Designing a minibinder against a HigA family antidote protein

A tyrosine stood out on the target surface, accepting the company of a binder phenylalanine while hydrogen bonding to a binder glutamate. It belonged to a HigA family addiction module antidote protein from Bacteroidia.

The target sequence: MNNLIEIIKGIHPGKFIERELNKKNLTQRALAEKTAIPFQTINAIIAGRRNLTTEQALKIDQALGFEDGFFAILQTHYDIKQYKEKELASLYTEAPRIRRSLFWDVDFSKINWGKYKDAVVKRVFERGSKDEIEEITRYYNLSTK

The starting minibinder, 63 residues long: DDPELRRLMAEFEAADDDTFEEVFDELLDLLMRNPGLAEANEPEFREAVERYNERLDEREFRQ

The predicted pose of the binder on its target:
């Protein structure tokens, strides 16, 4: 269990639950019945709209044949990841000095520069001018040699 | 040193936005079926999970 969780930590619990249902040929309704968790709650958890409580996680552990604590620990790792993304977002509230046209396919004013750092860096390095590459290097404090 | 692991890692690296989740699911199947292989190749599986999450973020970023 510890080794498995260390490998898969960071995956959204709902996605892993959905995968397990598919493998076991079980419906979300069947999981709701097995766990006594309302169907709409199961659906929301799988869709990522609701976090697992510890009680729900233990019921799902038992229903899917995992050791007690498996989904609770996985949810905790995901919660930590989400918290760190929020903290990172607060450090990057102002946009870098780059052309809005590099991001024609998204709303530039709503870009979460902290969360999508890797995607932003990749696009700027692939399509940006020399000055924009320098700006993104400065903006994210990238190590370049 | 498992040939199936090597094959799946190569397929995952080559997968496009429409297929990478299916290939990742096959990697998870290999991991779940083979606890000893998972333990022996923990760094490779961890890297795959990290890359999977990066791929999800990249796709979400593009919409």
């Amino acid at each position: 269990m510890n080794n498995l969780i260390e490998i898969i930590k960071g995956i959204h619990p709902g996605k892993f639950i959905e995968r397990e249902l598919n493998k076991k040929n079980l419906t979300q309704r069947a999981l709701a019945e097995k766990t006594a968790i309302p169907f709409q709650t199961i659906n929301a958890i799988i869709a990522g709209r609701r976090n697992l409580t510890t009680e729900q996680a233990l019921k799902i552990d038992q229903a899917l044949g995992f050791e007690d604590g498996f989904f609770a620990i996985l949810q905790t790792h995901y919660d930590i990841k989400q918290y760190k993304e929020k903290e990172l977002a607060s450090l990057y509230t102002e946009a870098p000095r780059i052309r809005r046209s590099l991001f024609w396919d998204v709303d530039f004013s709503k870009i979460n520069w902290g969360k999508y750092k890797d995607a932003v860096v990749k696009r700027v390095f692939e399509r940006g001018s020399k000055d924009e590459i320098e700006e993104i290097t400065r903006y994210y404090n990238l190590s370049t040699k | 040193d498992d040939p199936e692991l090597r094959r799946l890692m190569a397929e995952f690296e080559a997968a496009d936005d429409d297929t990478f989740e299916e290939v990742f699911d096959e990697l998870l199947d290999l991991l779940m079926r083979n606890p000893g292989l998972a333990e022996a190749n923990e760094p490779e599986f961890r890297e795959a999970v990290e890359r999977y999450n990066e791929r999800l973020d990249e796709r979400e970023f593009r919409q």

The binder's second helix faced the target's basic Lys15, Arg19 and Lys23, and its third ran from the target's Ile7 and Ile11 to that tyrosine, Tyr116. All structures and binding effects here were computed, and only experiments could confirm them. A script chose the edits, and each mutant was compared with the parent sequence, meaning the best design up to that point.

(1) With A10V/D29E/G36N installed, the design was predicted to be a superior binder. On helix 2, the longer Glu29 kept the salt bridge to target Arg19 but gave up target Lys23, while positions 10 and 36 made no lasting contact before or after. The binder's Asp25 and Arg46 also lost salt bridges, so the contacts did not explain the gain. The mutant became the parent sequence.

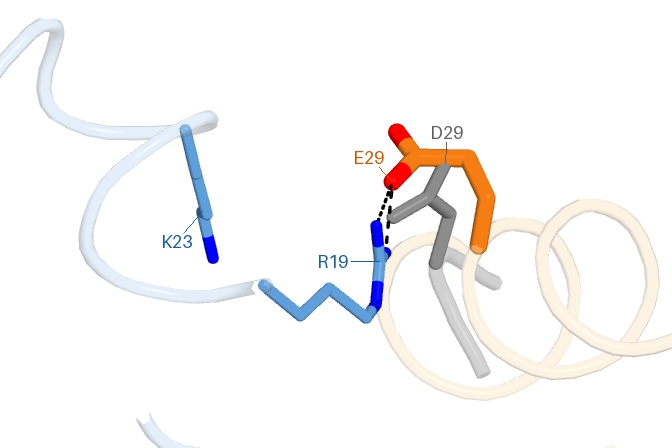
D29E beside target Arg19 and Lys23, with the old side chain in gray, the new in orange and target residues in blue. In every panel, a dashed line is a polar contact in that particular model; the text counts only contacts that most of the models share.

(2) According to the prediction, the E42Q/N53L mutant bound far better than the parent sequence. On helix 3, Leu53 traded a hydrogen bond to the backbone of target Gly10 and contact with Lys81 for packing against the target's Gly10 and Ile11. Gln42 reached target Asn3 as well as Ile7. Covering a nonpolar patch with leucine plausibly helped, although neither edit was tested alone. Both were carried forward.

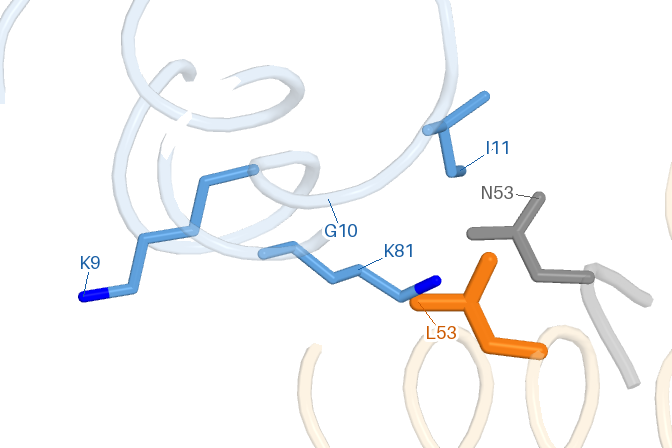
N53L with target Lys9, Gly10, Ile11 and Lys81.

(3) Introduced into the parent sequence, M32W/R46D produced a large loss in predicted binding. Trp32, on helix 2, lay against the target's Leu4, Phe16, Phe66 and Phe70. On helix 3, however, Arg46 had hydrogen bonded to the target backbone at Ile7 and Lys9, and the short Asp46 only grazed the surface. Losing those bonds, or accommodating the bulky indole, may have outweighed the new aromatic contacts.

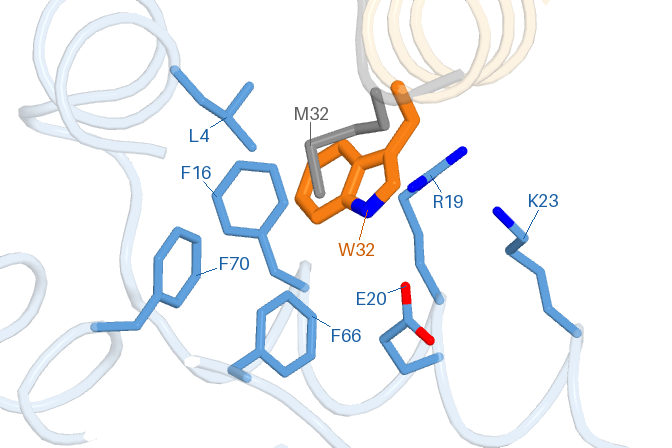
M32W among target Leu4, Phe16, Arg19, Phe66 and Phe70.

(4) With E39K/Q42E present, the binder's modelled hold on the target stayed about the same. Position 39, early in helix 3, only brushed target Asn3 with either charge. Glu42 let go of that asparagine but stayed on target Ile7, which hinted that Leu53 had mattered more in the second mutant. The parent sequence was retained.

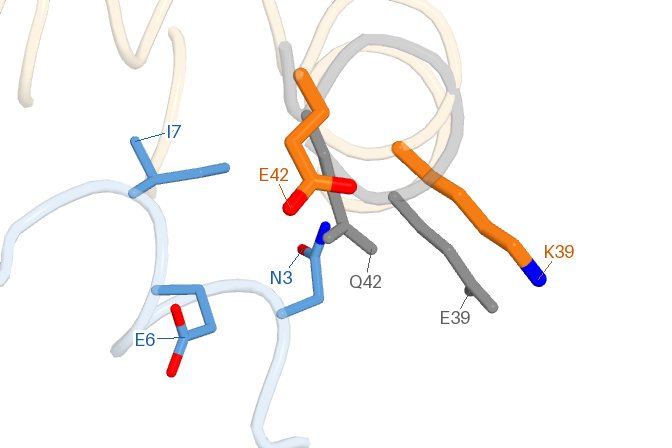
E39K/Q42E near target Asn3, Glu6 and Ile7.

(5) With F24M/E29D installed, the design was computed to be a roughly equivalent binder. Met24 lost the ring's contacts with target Ile11 and Lys15, while Asp29 paired with target Arg19 and Lys23, as Glu29 by now did. A new salt bridge from binder Glu21 to target Lys15 may have offset the lost packing. Neither edit was kept.

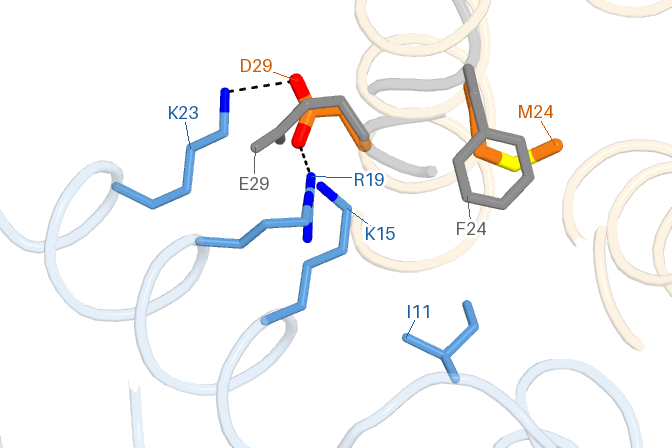
F24M/E29D with target Ile11, Lys15, Arg19 and Lys23.

(6) The prediction had the D57E/E60V/F61Y/R62A mutant binding far worse than the parent sequence. At the end of helix 3, Phe61 had nestled among the target's Phe103, Ile111, Tyr116, Ala119 and Val120, and Glu60 had bonded to target Lys115 and Tyr116. Neither replacement held a contact, nor did Ala62, although Glu57 picked up target Lys115. Valine lacked the carboxylate, and tyrosine's hydroxyl may have suited the greasy pocket poorly.

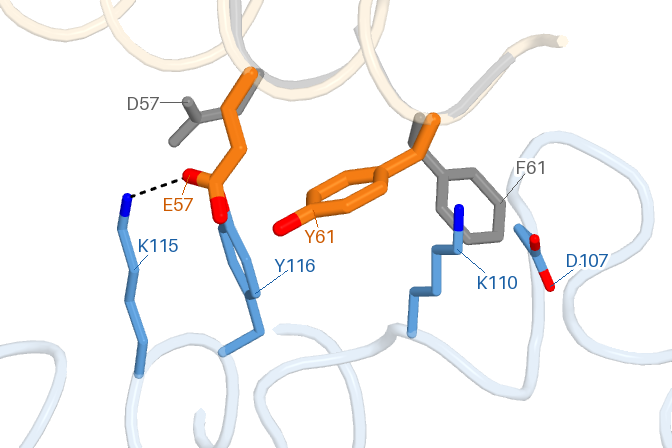
D57E/F61Y with target Asp107, Lys110, Lys115 and Tyr116, the old binder laid onto the new pose.

(7) Placed in the parent sequence, D25Y/L28G/E54K produced a loss in computed binding. Lys54 turned a repulsion from target Asp118 into a salt bridge. On helix 2, though, Tyr25 gave up the salt bridge to target Lys15, and Gly28 removed a leucine that had rested on the target's Lys15, Phe16 and Arg19. Those losses, and glycine's tendency to loosen helices, probably counted for more.

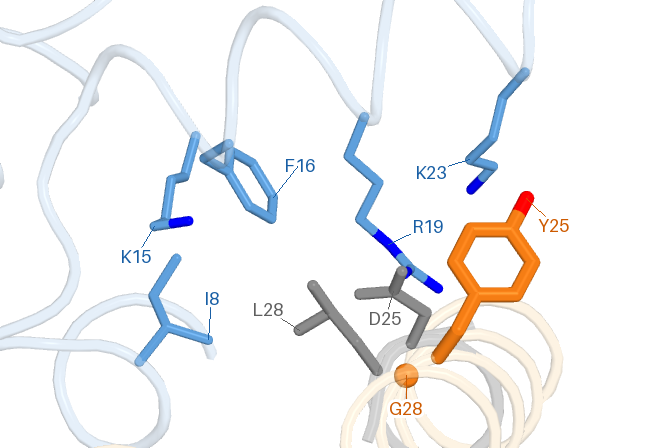
D25Y/L28G facing target Lys15, Phe16 and Arg19.

(8) Once D1S/R33S/D57K/E58D was present, the binder's predicted hold tightened. Asp57, on helix 3, had sat near the target's likewise negative Glu85. Lys57 formed a salt bridge with it and lay against target Lys115 and Tyr116. The other edited positions made little or no contact, so the charge reversal was the likeliest cause, though it was not isolated. This mutant became the parent sequence.

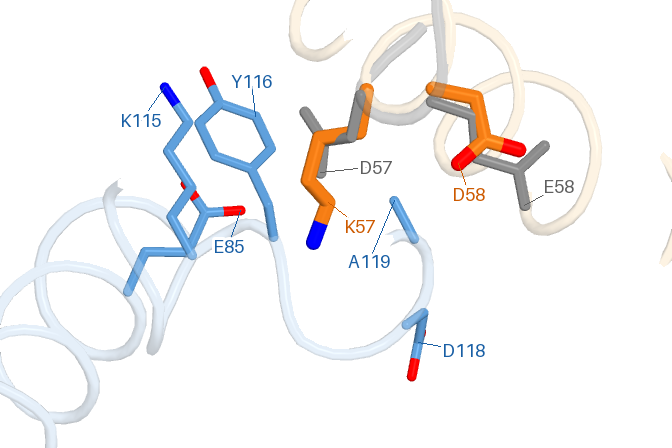
D57K/E58D with target Glu85, Lys115, Tyr116 and Ala119.

(9) With S33R/V49M/Y52T installed, the design was predicted to be a far inferior binder. On helix 3, Met49 touched the same target isoleucines as valine had, but Thr52 lost the tyrosine's hydrogen bond and packing with target Lys15. The binder's Phe24 and Asp25 left that lysine too, and Arg33 found no partner. The unravelling around the lysine offered a plausible explanation.

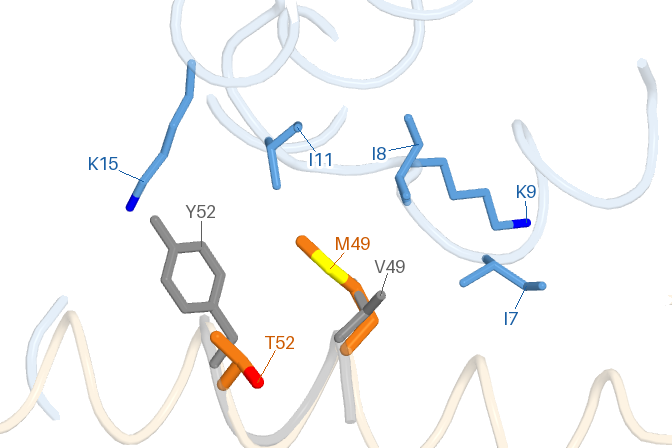
V49M/Y52T beside target Ile7, Ile8, Ile11 and Lys15.

(10) According to the prediction, the E29D/M32K/A38S/L53N mutant bound far worse than the parent sequence. Met32 had covered the target's Leu4, Phe16 and Arg19. Lys32 found target Glu20, but left the phenylalanine and brought positive charge close to the arginine. Asn53 exchanged nonpolar packing for a backbone hydrogen bond. Asp29 kept its salt bridges and Ser38 bonded to target Asn3, so polar contacts seemed a poor substitute for hydrophobic ones here.

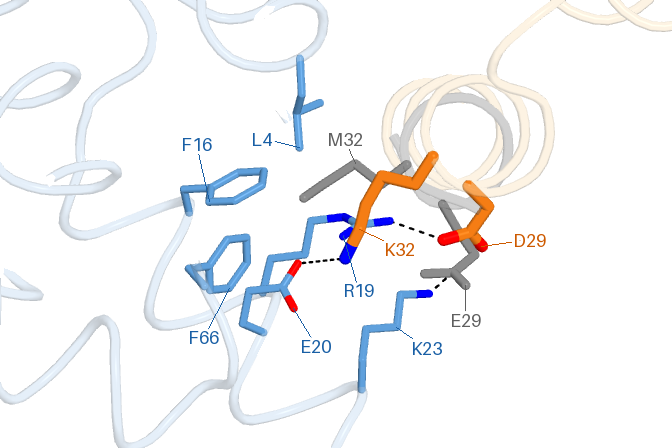
E29D/M32K with target Leu4, Phe16, Arg19, Glu20 and Lys23.

(11) Introduced into the parent sequence, A38L/Q42E/F45E/L53F produced a steep loss in modelled binding. Phe53 preserved leucine's contacts and added target Lys81, and Leu38 reached target Leu4. However, Glu42 disengaged, Glu45 set a charge against target Ile7, and binder Leu31 came away from target Leu4 and Ile7. Acids beside that hydrophobic patch may have been costly to strip of water.

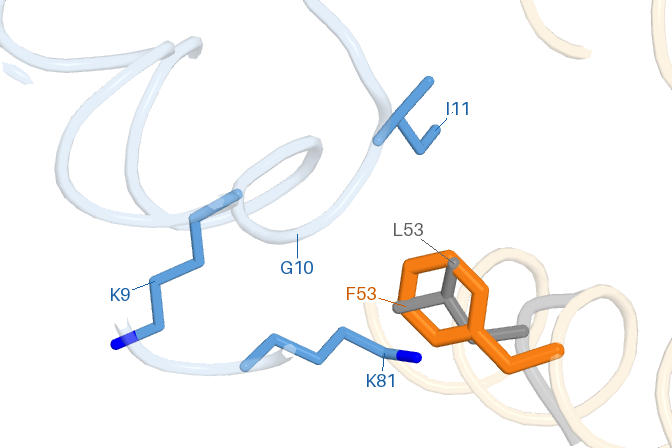
L53F with target Gly10, Ile11 and Lys81.

(12) With A38I/E60D present, the binder's computed hold loosened. Ile38 gained packing against target Asn3 and Ile7. Asp60 kept its polar bonds to target Lys115 and Tyr116 but, being a methylene shorter, no longer rested on the tyrosine. Binder Glu29 also lost target Lys23, and either edit could have been responsible.

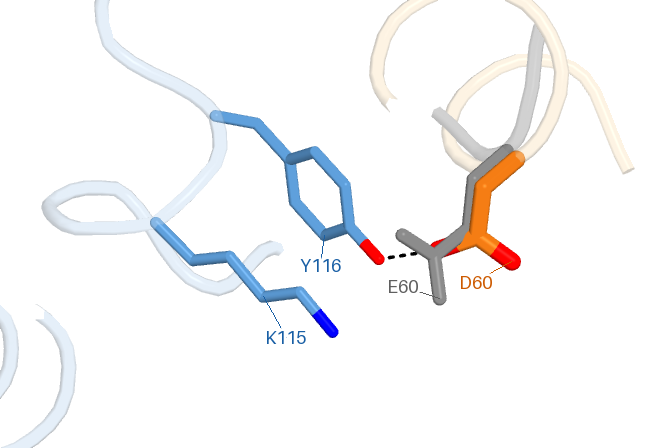
E60D beside target Lys115 and Tyr116.

(13) Carrying E39H/Q42L/R46H, the design was expected to be a much inferior binder. Leu42 and His46 both still met target Ile7, and His39 remained peripheral. Gone were the hydrogen bonds from Gln42 to target Asn3 and from Arg46 to the target backbone. Packing alone apparently could not replace them along this stretch of helix 3.

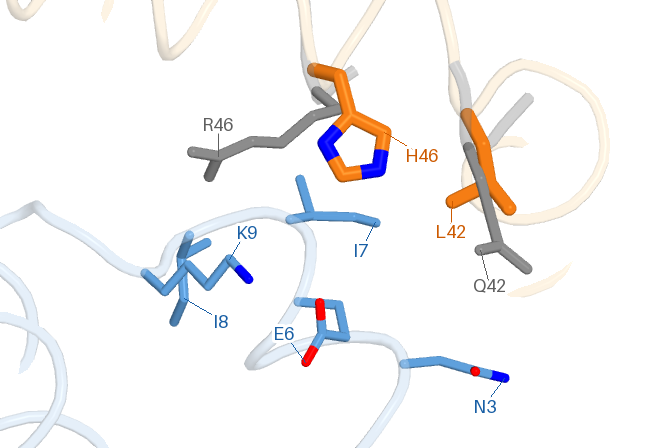
Q42L/R46H with target Asn3, Ile7 and Lys9.

(14) In the prediction, the E29K/E39A/R46Y/K57E mutant bound far worse than the parent sequence. Lys29 forfeited the salt bridges to target Arg19 and Lys23, while Glu57 lost target Glu85 and sat near the negative Asp118 of the target. Tyr46 lay on target Glu6 and Ile7 without arginine's backbone bonds. Mismatched charges and missing hydrogen bonds could each have contributed.

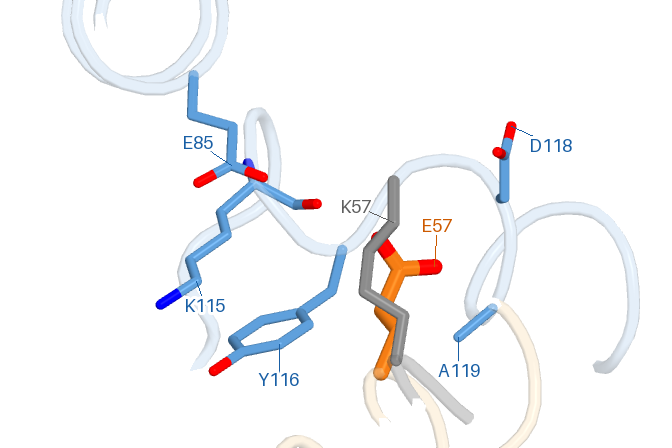
K57E among target Glu85, Lys115, Tyr116 and Asp118.

(15) Added to the parent sequence, D25S/E29D/A38S/N41F produced a loss in predicted binding. Asp29 maintained its salt bridges, Ser38 hydrogen bonded to target Asn3, and Phe41 stayed off the interface. Ser25 could not replace aspartate's charge pairing with target Lys15, and binder Phe24 slipped off that lysine too, perhaps costing more than binder Glu21 recovered by pairing with it.

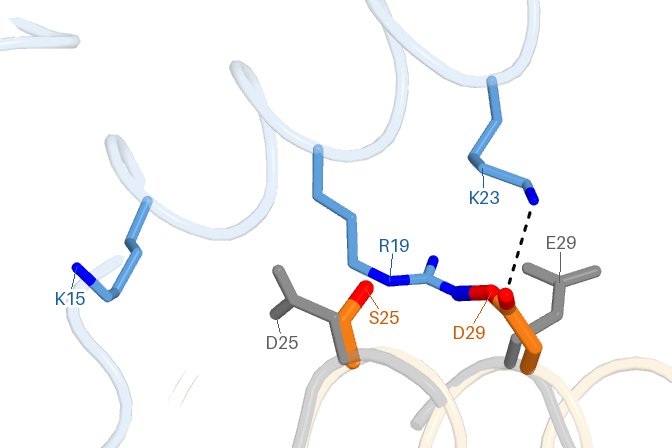
D25S/E29D facing target Lys15, Arg19 and Lys23.

(16) When Q42G/F45V was present, the binder's modelled hold loosened sharply. Gly42 had no side chain to bond with target Asn3 and scarcely reached target Ile7, although Val45 did settle against that isoleucine. Glycine and valine both favor helices less than the residues they replaced, so a less stable helix 3 may have compounded the loss.

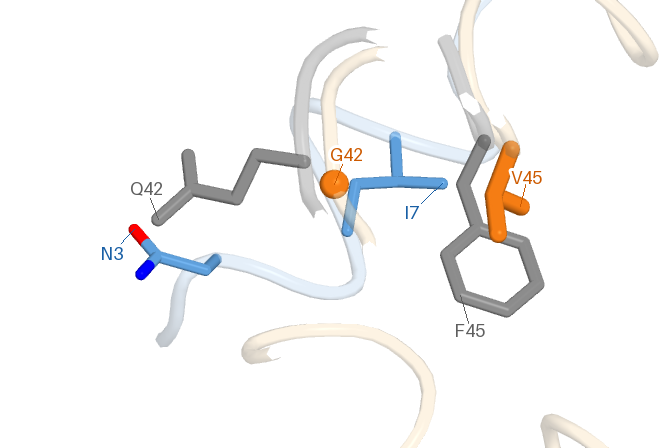
Q42G/F45V near target Asn3 and Ile7.

(17) With N36P/L53N installed, the design was predicted to be an inferior binder. Asn53 regained its hydrogen bond to the backbone of target Gly10 but surrendered the packing there and on target Ile11. Binder Lys57 also lifted off target Lys115 and Tyr116. This again pointed toward leucine at 53, though Pro36, away from the interface, might have affected the fold.

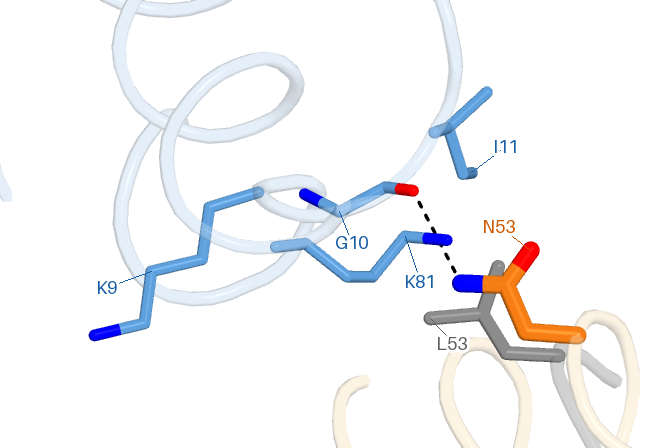
L53N with target Lys9, Gly10, Ile11 and Lys81.

(18) According to the prediction, the D25F/E39A mutant bound worse than the parent sequence. Ala39 gave up only a glancing contact, whereas Phe25 leaned on target Arg19 in place of the salt bridge to target Lys15. The binder's Phe24 and Tyr52 also stopped packing against that lysine, and a new bridge from binder Glu21 again seemed insufficient.

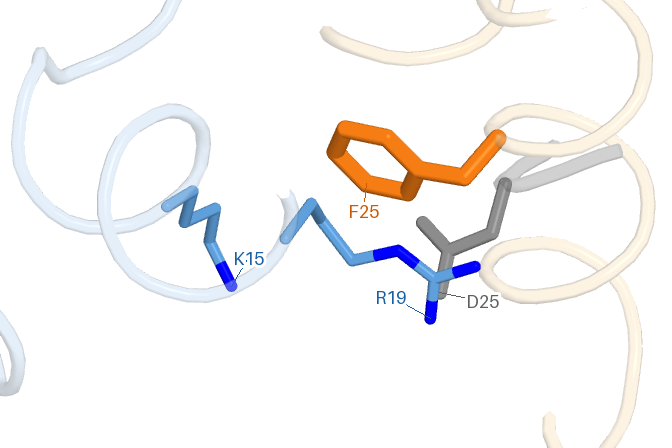
D25F beside target Lys15 and Arg19.

(19) Introduced into the parent sequence, F24H/E29K/V49L/E60Q produced a large loss in predicted binding. The mutant could not be placed reliably on the target, so its contacts were unknown. The edits removed the acids that had paired with target Arg19, Lys23 and Lys115 and altered side chains that had covered target Ile11, but no single cause could be assigned.

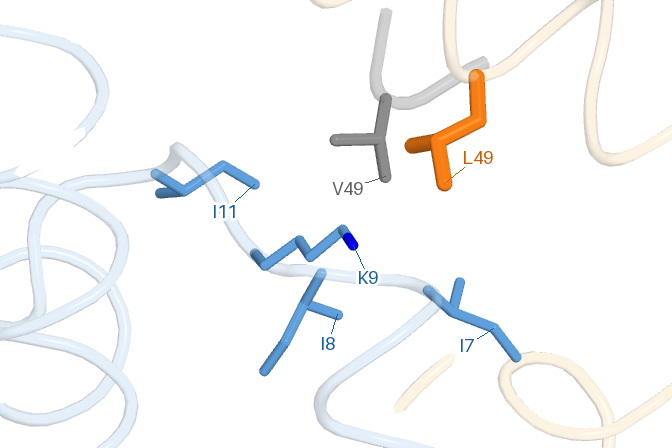
V49L with target Ile7, Ile8, Lys9 and Ile11, the mutant laid onto the earlier design's pose.

The best design overall was the eighth mutant, which had accumulated D1S/A10V/D29E/R33S/G36N/E42Q/N53L/D57K/E58D. It was predicted to bind far better than the starting design, with a confidently modelled interface.

Its sequence: SDPELRRLMVEFEAADDDTFEEVFDELLELLMSNPNLAEANQPEFREAVERYLERLKDREFRQ

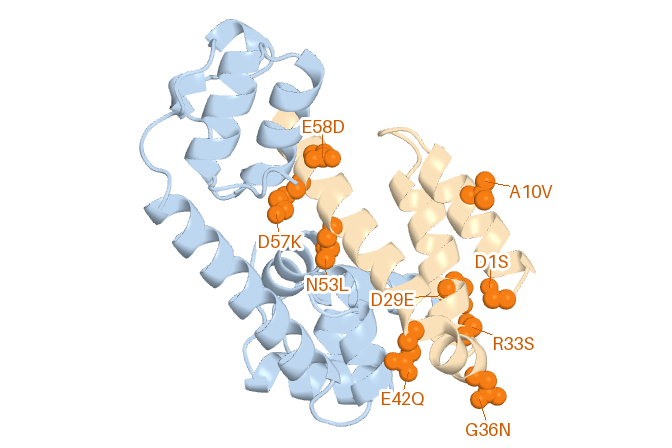
The whole final complex, with the target in pale blue, the binder in pale orange and side chains that differ from the start as orange spheres.

What, then, did this target want? On binder helix 2, the predictions favored acids facing the target's Lys15, Arg19 and Lys23: aspartate at 25 and either aspartate or glutamate at 29. Beside them, nonpolar Leu28, Leu31 and Met32 covered the target's Leu4, Ile7 and Phe16.

Along helix 3, they favored Val49 and Leu53 over the target's isoleucine patch, flanked by Arg46 bonding to the target backbone and Tyr52 to target Lys15. Glutamine suited position 42, although glutamate was tolerated in one mutant. At the far end, they favored Lys57 opposite target Glu85, Glu60 reaching target Lys115 and Tyr116, and Phe61 in the hydrophobic pocket.

Because edits always came in groups, these preferences remained inferences. Taken together, the predictions argued against positive charge at binder positions 29 and 32, an acid at 57, glycine within the contacting helices, replacing Arg46, and trading hydrophobic packing for an extra polar bond.